# Designing an antibody against a DUF7674 protein

The target is a DUF7674 domain-containing protein from Candidatus Paracaedibacteraceae.

Target sequence: MSRFDFSKYCNDKLFATFPKLFKDDRYKKIIHETLGDPELTAHTIYEDVFFDYVFSLISEDSLKNKAEIKKAFELIEELANHEDIETRCVVDVSFIEPLLAKLKPTRDIEKYLGSKSLEMAREIGASMFGFNPITWEKEED

Starting antibody Fv, numbered sequentially along each chain: VH: EVQLQQSGVELVRAGSSVKMSCKASGYTFTYFYMNWVKQRPGQGLEWIGYNFPSSDEIAYNEKFKGKTTLTVDKSSSTAYMQLRSLTSEDSAVYFCARQPYIEILKNFDYWGQGTTLTVSS VL: DIQMTQIPSSLSASLGDRVSISCRASQDIDEYVNWYQQKPDGTIKLLIYFSDVLQSGVPSRFSGSGSGTDYSLTISNLEQEDIATYFCQQGYSFPLTFGGGTKLEIK

The two are predicted to dock like this:
Amino acid sequence: MSRFDFSKYCNDKLFATFPKLFKDDRYKKIIHETLGDPELTAHTIYEDVFFDYVFSLISEDSLKNKAEIKKAFELIEELANHEDIETRCVVDVSFIEPLLAKLKPTRDIEKYLGSKSLEMAREIGASMFGFNPITWEKEED
Amino acid sequence: EVQLQQSGVELVRAGSSVKMSCKASGYTFTYFYMNWVKQRPGQGLEWIGYNFPSSDEIAYNEKFKGKTTLTVDKSSSTAYMQLRSLTSEDSAVYFCARQPYIEILKNFDYWGQGTTLTVSS
Amino acid sequence: DIQMTQIPSSLSASLGDRVSISCRASQDIDEYVNWYQQKPDGTIKLLIYFSDVLQSGVPSRFSGSGSGTDYSLTISNLEQEDIATYFCQQGYSFPLTFGGGTKLEIK
């Protein structure tokens, strides 16, 4: 009965950390659907809202965003260290994977990720993207 | 359509107990908090407590602990509030109110029509 | 407990007016404030949540603002249907608490 609800946990942590997402016009529709639709999972919210938000801050490349970006990656590191495997899977699949796909140069990921989330990124980068885990360069033809 | 249908007017004697109901429809009952709110004539609103049926979590305002028991029946999508040892101070309109599953906002997005309780000496 | 002080307790205005209702918390509540309308028949509905986010289906003449301890609900272009009592509610910490209410009447 009291099974750990990783989706509720992840989503509650996100919105407690970034409550201003409720007011962002880019995400209001998706978030409103989450409030009224229990079928929306943490995977959807983390990829379509949280990752998109953080990547937009990185892409803007403004010193004003530095503290906000740091706060975001601190949350990611906290979840990456969580004892629940499904919680760690949200980080892995719905944040780190799209980060590896989009961040250029890929090596800049070391500027953002903490110890545990960086370990995850090296494993995913090697296995799914063919990146060398030290240089972040593709070694395959 | 989301609806919260509350049980009818209650006229009861002081010292007795009463149990009122709030039947939910138009949404998945177990995924939302169900709150109860008291309104005495000419007075504001007081939060009583909630059930969260998904996890069987219950919370009470300390002021109402011992006075109230909040329960749910998941199979009928119905929340219940029992008030015991009734006095004239318990005469009020009682509302049930739905709270979204994302906990942080603690807003009540749909309300029942209210149940009027009158306690007679 | 967080006390919510709501002023005025009653308000009389004309159709088409712009009115504001104030709500002050006894501590910083970080914009976790919700606004409700109670019609004369006793029915209650949510107008605004998280300080300034308009609930779906609520007319845009309703708006919210504020930060810290001070919050307000503004109704522009008053209509007859706006005759109601308005309550603020903090969602910052348990127990959840409401303002004392503002009864709005049309002259």

Every structure and effect here is computed, not measured, and comes from comparing predicted interfaces.

## The heavy loops and their light-chain neighbors

The first step, heavy D56G + L105H, scores far below the starting design. The model no longer places the antibody reliably. Heavy D56 has no steady contact to lose, but heavy L105 rests against target F22, where a polar histidine may be a poor substitute.

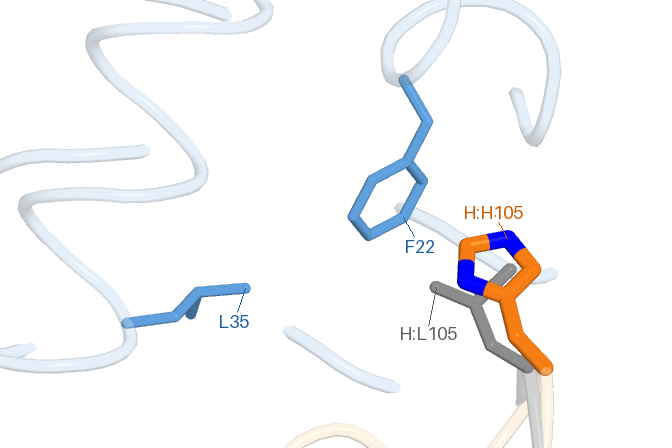
Heavy L105H near target F22 and L35, with the old side chain gray, the new one orange and target residues blue. Throughout, dashed lines are the polar contacts of just the one model drawn; only those that persist from model to model count as bonds in the text.

Heavy Y101F + light F50N is a large predicted loss, again with an uncertain binding position. Heavy Y101 normally lies along target K8, while light F50 covers target P19, F22 and K23. Losing the first one's hydroxyl or the second one's ring could be responsible.

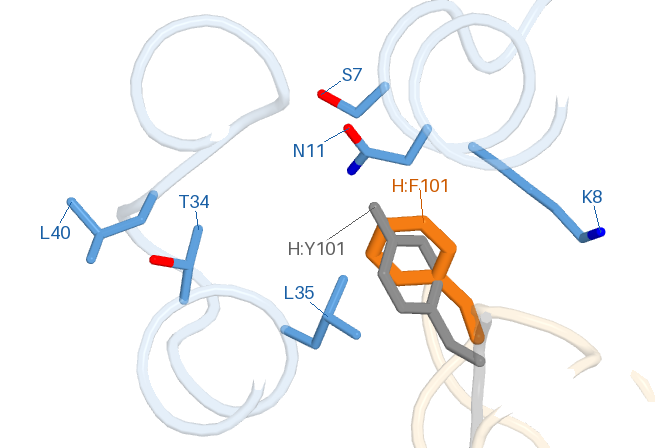
Heavy Y101F near target K8, N11 and L35.

Heavy T28N + S55H brings a predicted gain. Heavy N28 meets target P38, where threonine had no steady contact. At heavy 55, serine only grazed target S2, whereas histidine hydrogen-bonds to target D5 and leans on D5 and K8. Its ring offers both a donor for the acid and a surface for the lysine's carbons. Both mutations carry forward.

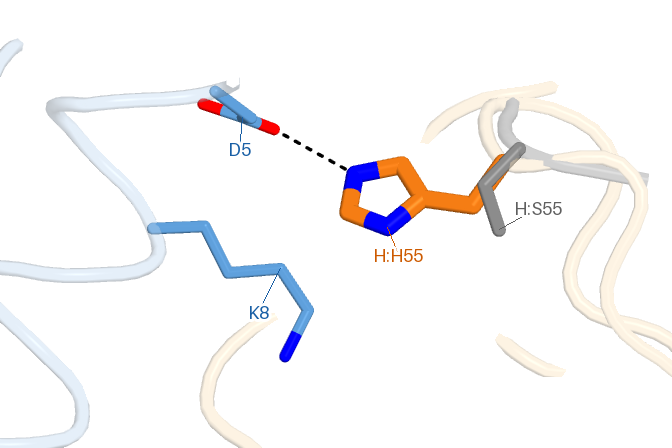
Heavy S55H with target D5 and K8.

Heavy F32Y + S54Y scores below the best design so far. Heavy Y32 hydrogen-bonds to the backbone of target G36 but gives up phenylalanine's contact with target L35, and heavy Y54 newly reaches target P38. Backbone hydrogen bonds to target D12 and K23 disappear elsewhere, perhaps outweighing the additions.

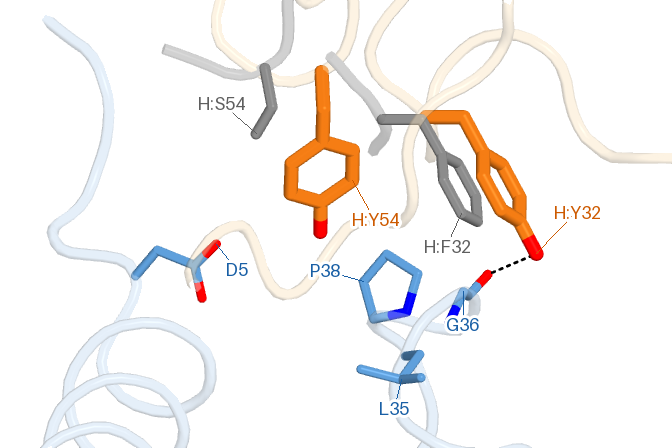
Heavy F32Y + S54Y near target D5, L35, G36 and P38.

Heavy N28G + light E31P scores about level and is not kept. Glycine hardly reaches target P38, and proline drops the salt bridge to target K23. Heavy Y101 gains contacts with target K8, N11 and L35, while heavy Y33 lets go of K8. Either the removed contacts matter little or the rearrangement compensates.

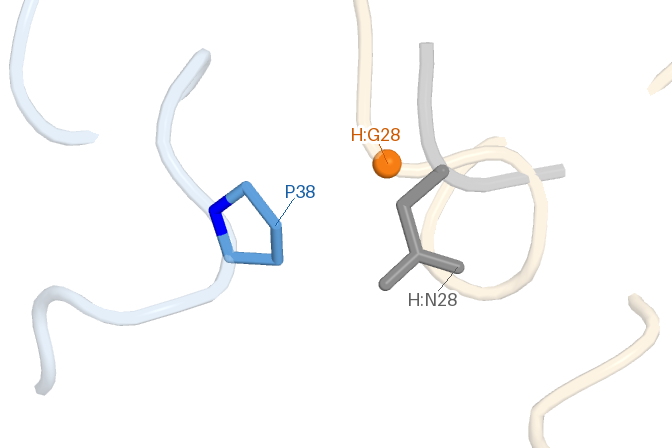
Heavy N28G beside target P38.

## The light chain at target K23

Light D52Y + V53Q produces a large predicted loss. Light Y52 still touches target K23 but cannot form aspartate's salt bridge. Light Q53 swaps valine's contact with that lysine for a hydrogen bond to the backbone of target F22, and light F50 loses its backbone bond to K23. The lysine seems to want an opposite charge nearby.

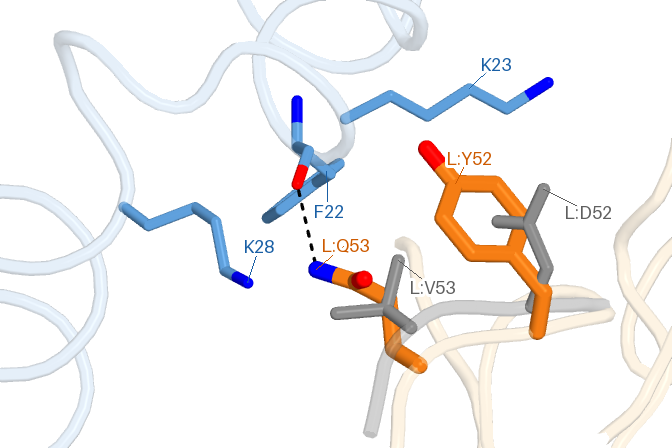
Light D52Y + V53Q near target F22, K23 and K28.

## Heavy CDR3 and the surrounding loops

With heavy P100W + I102M, the design scores above the best so far. Both new side chains keep their predecessors' contacts, target L35 for heavy 100 and target F15 and L35 for heavy 102, and both add target F22. Light F50 leaves F22, but neighboring heavy residues gain contacts. Fuller coverage of this hydrophobic patch probably explains the gain, and the pair is kept.

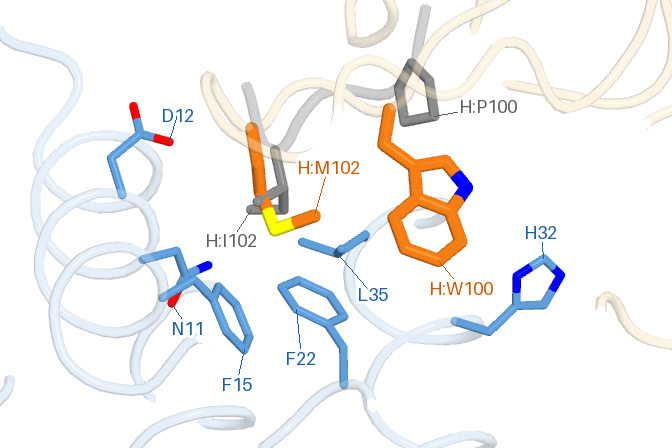
Heavy P100W + I102M near target F15, F22 and L35.

Heavy Y31L + W100M + Y101N + light F50V scores far lower. The antibody shifts, with heavy L31 moving from target P38 to D5 and heavy M100 leaving the hydrophobic patch. Heavy N101 retains only target K8, and light V50 loses target P19. Removing so many rings at once obscures which matters most.

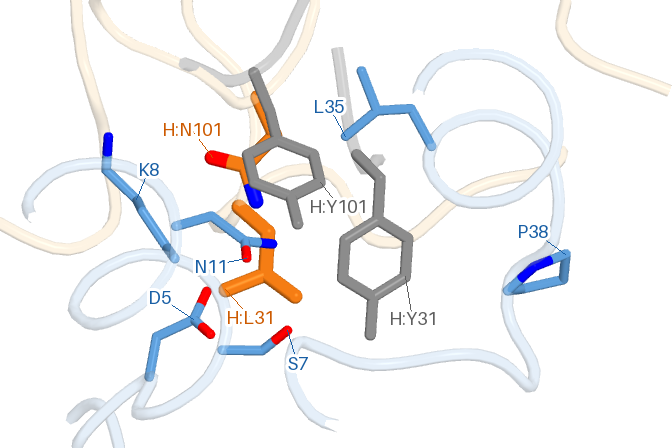
Heavy Y31L + Y101N near target D5, K8, N11, L35 and P38.

A large predicted loss follows heavy F32G + light D52N. Glycine abandons target G36, while asparagine reduces the salt bridge with target K23 to a hydrogen bond. Asparagine is nearly aspartate's shape, so the missing charge is a suspect, though the missing ring could matter as much.

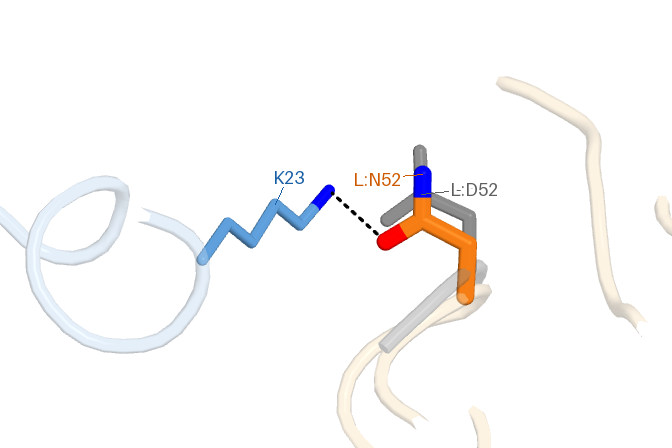
Light D52N beside target K23.

Heavy H55S + M102I, restoring two starting residues, scores below the best design so far. Serine releases target D5 and K8, whereas isoleucine keeps methionine's hydrophobic partners and adds target N11. That points toward the histidine as the costlier loss, although heavy I104 also slips off target F22.

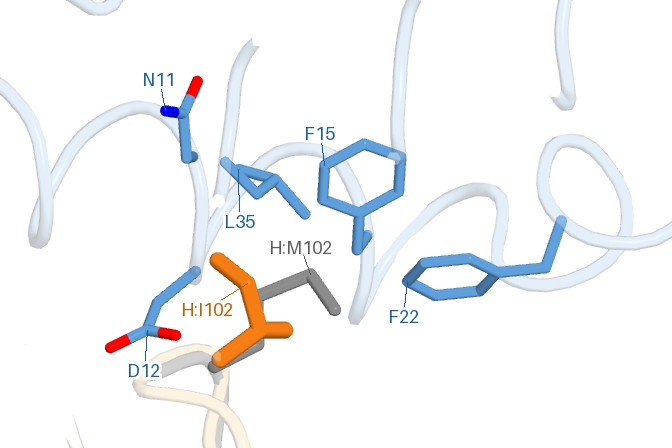
Heavy M102I near target N11, F15, F22 and L35.

Heavy Y101V + I104P + light Y32F + L54A is a large predicted loss. Heavy V101 holds target L35 but loses K8 and the hydrogen bond to N11. Heavy P104 keeps only target F15, dropping A16 and F22, and may distort the loop. Light F32 settles against target P19, which tyrosine only brushed, while light 54 stays out of contact.

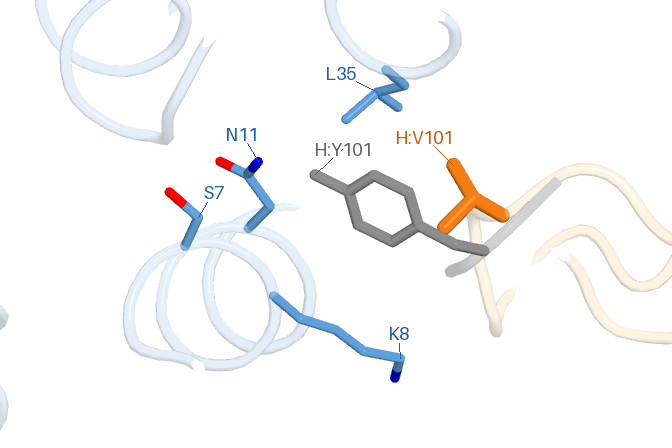
Heavy Y101V near target K8, N11 and L35.

## Around the lysines, target K8 and K23

Heavy F52W + light D52Y scores far below the best design so far. No dependable binding position emerges. Tryptophan may be too bulky where heavy F52 meets target K8, and tyrosine again removes the charge facing target K23.

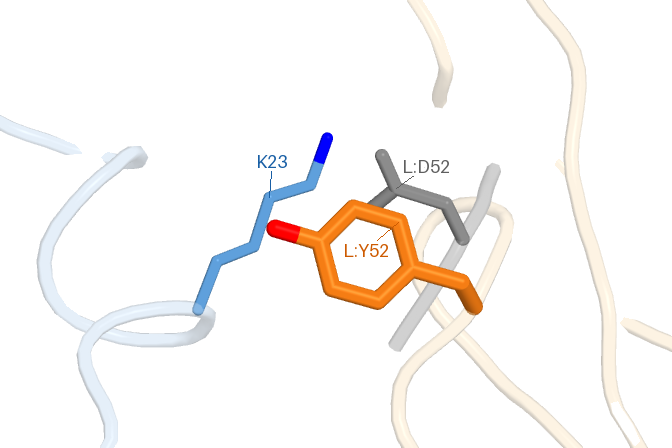
Light D52Y beside target K23.

For heavy Y33W + Y101F + light Y49R + F50Y, the prediction is a large loss, with the antibody's placement unresolved. The heavy mutations remove hydroxyls that bond to target K8 and N11. The light ones put a positive charge near target F22 and a hydroxyl near target P19 and K23. Any of these could contribute.

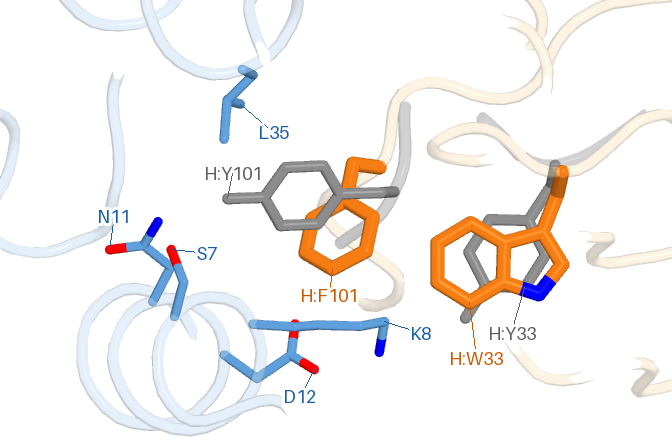
Heavy Y33W + Y101F near target K8, N11, D12 and L35, with the variant laid onto the earlier design's pose.

Heavy E103V + light Y49L scores far lower. Heavy E103 sits close to the like-charged target D12, but it also forms a backbone hydrogen bond there and a salt bridge to target K8. Valine scarcely reaches either, and heavy H55 loses its bond to target D5. Light Y49 gives up only a faint contact with target F22, so the glutamate looks like the greater loss.

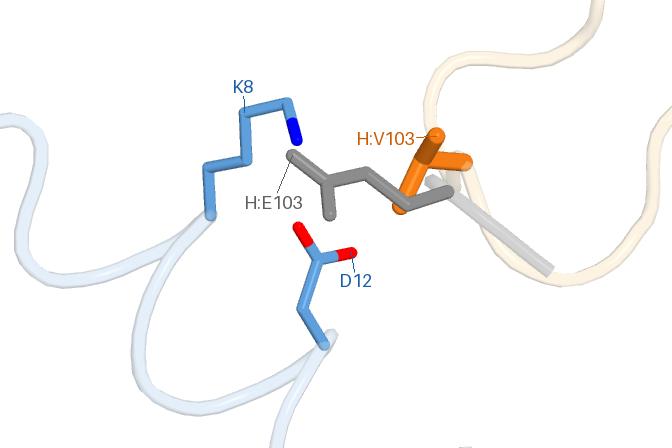
Heavy E103V near target K8 and D12.

Heavy F52E + Y101T gives a large predicted loss and leaves the model unsure where the antibody sits. Both original rings lie against target K8. An acid might seem a natural partner, but this lysine may need aromatic faces along its carbon chain, and threonine is probably too short to reach target N11.

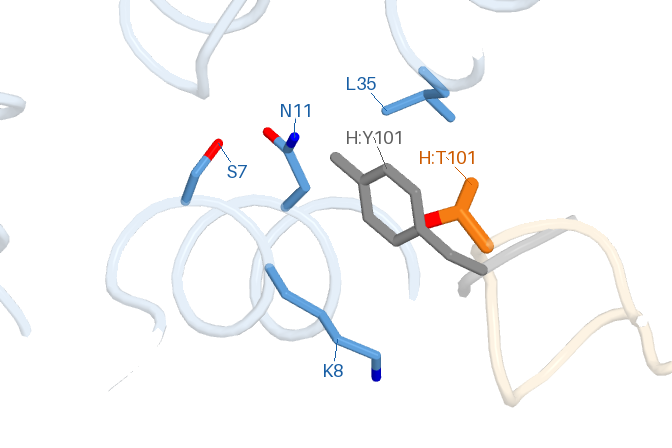
Heavy Y101T near target K8, N11 and L35.

## The aromatics facing target P19, L35 and G36

Heavy F32Y + light Y32F scores below the best design so far. Light F32 gains contact with target P19, but heavy Y32 drifts from target G36 and heavy E103 loses its salt bridge to target K8. Both variants carrying heavy F32Y fall behind, hinting that the hydroxyl fits poorly.

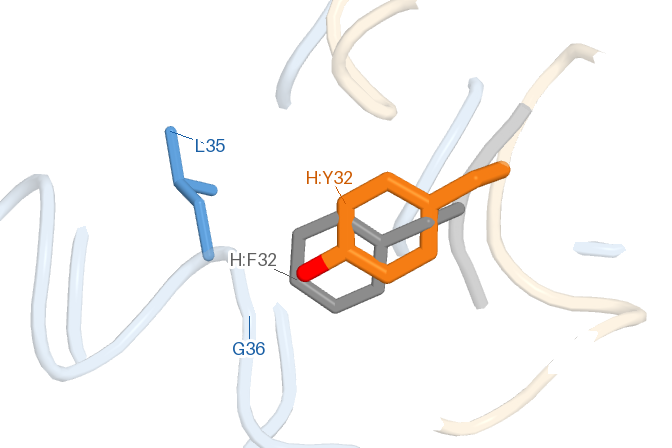
Heavy F32Y near target L35 and G36.

Heavy S54A + W100Y + M102I + light Y32W delivers a predicted gain and is kept. Heavy Y100 trades target F22 for H32 while holding L35, and heavy I102 trades F22 for N11 while holding F15 and L35. Light W32 lies against target P19, a natural partner for a broad ring. Heavy 54 has no steady contact before or after. No single mutation can take the credit, but the gain suggests that methionine at heavy 102 is dispensable.

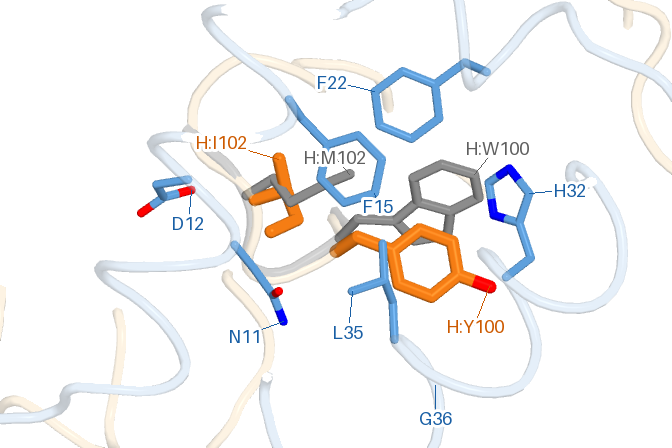
Heavy W100Y + M102I near target N11, F15, F22, H32 and L35.

## What this target wants

The best design overall carries heavy T28N + S54A + S55H + P100Y + light Y32W. It scores far above the start, with a confidently predicted interface.

Final sequence: VH: EVQLQQSGVELVRAGSSVKMSCKASGYNFTYFYMNWVKQRPGQGLEWIGYNFPAHDEIAYNEKFKGKTTLTVDKSSSTAYMQLRSLTSEDSAVYFCARQYYIEILKNFDYWGQGTTLTVSS VL: DIQMTQIPSSLSASLGDRVSISCRASQDIDEWVNWYQQKPDGTIKLLIYFSDVLQSGVPSRFSGSGSGTDYSLTISNLEQEDIATYFCQQGYSFPLTFGGGTKLEIK

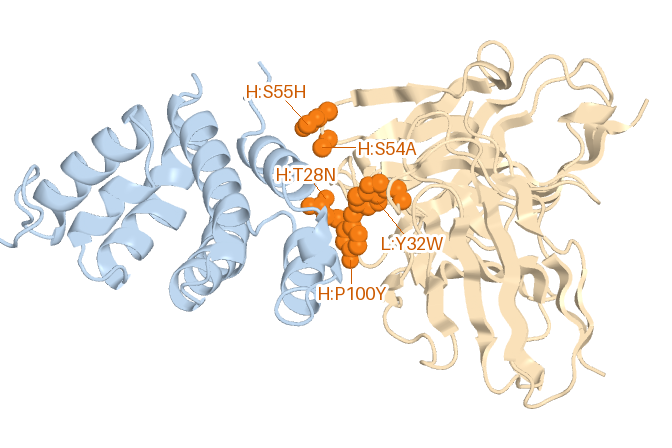
The final complex, with the target pale blue, the antibody pale orange and side chains that differ from the start as orange spheres.

The predictions favor surrounding target K8 with the rings of heavy Y33, F52, H55 and Y101, plus the charge of heavy E103. Heavy H55 also hydrogen-bonds to target D5, and heavy Y101 to target N11.

The patch around target F15, F22 and L35 suits an aromatic at heavy 100 and hydrophobic side chains at heavy 102, 104 and 105, with heavy F32 next door at target G36. On the light side, the predictions favor rings at light 32 and 50 against target P19, and light D52 opposite target K23.

The changes to avoid are replacing heavy Y101 or light F50, neutralizing light D52 or heavy E103, and altering heavy F32. Every such variant scores lower, though always alongside other mutations, so each position's importance remains an inference.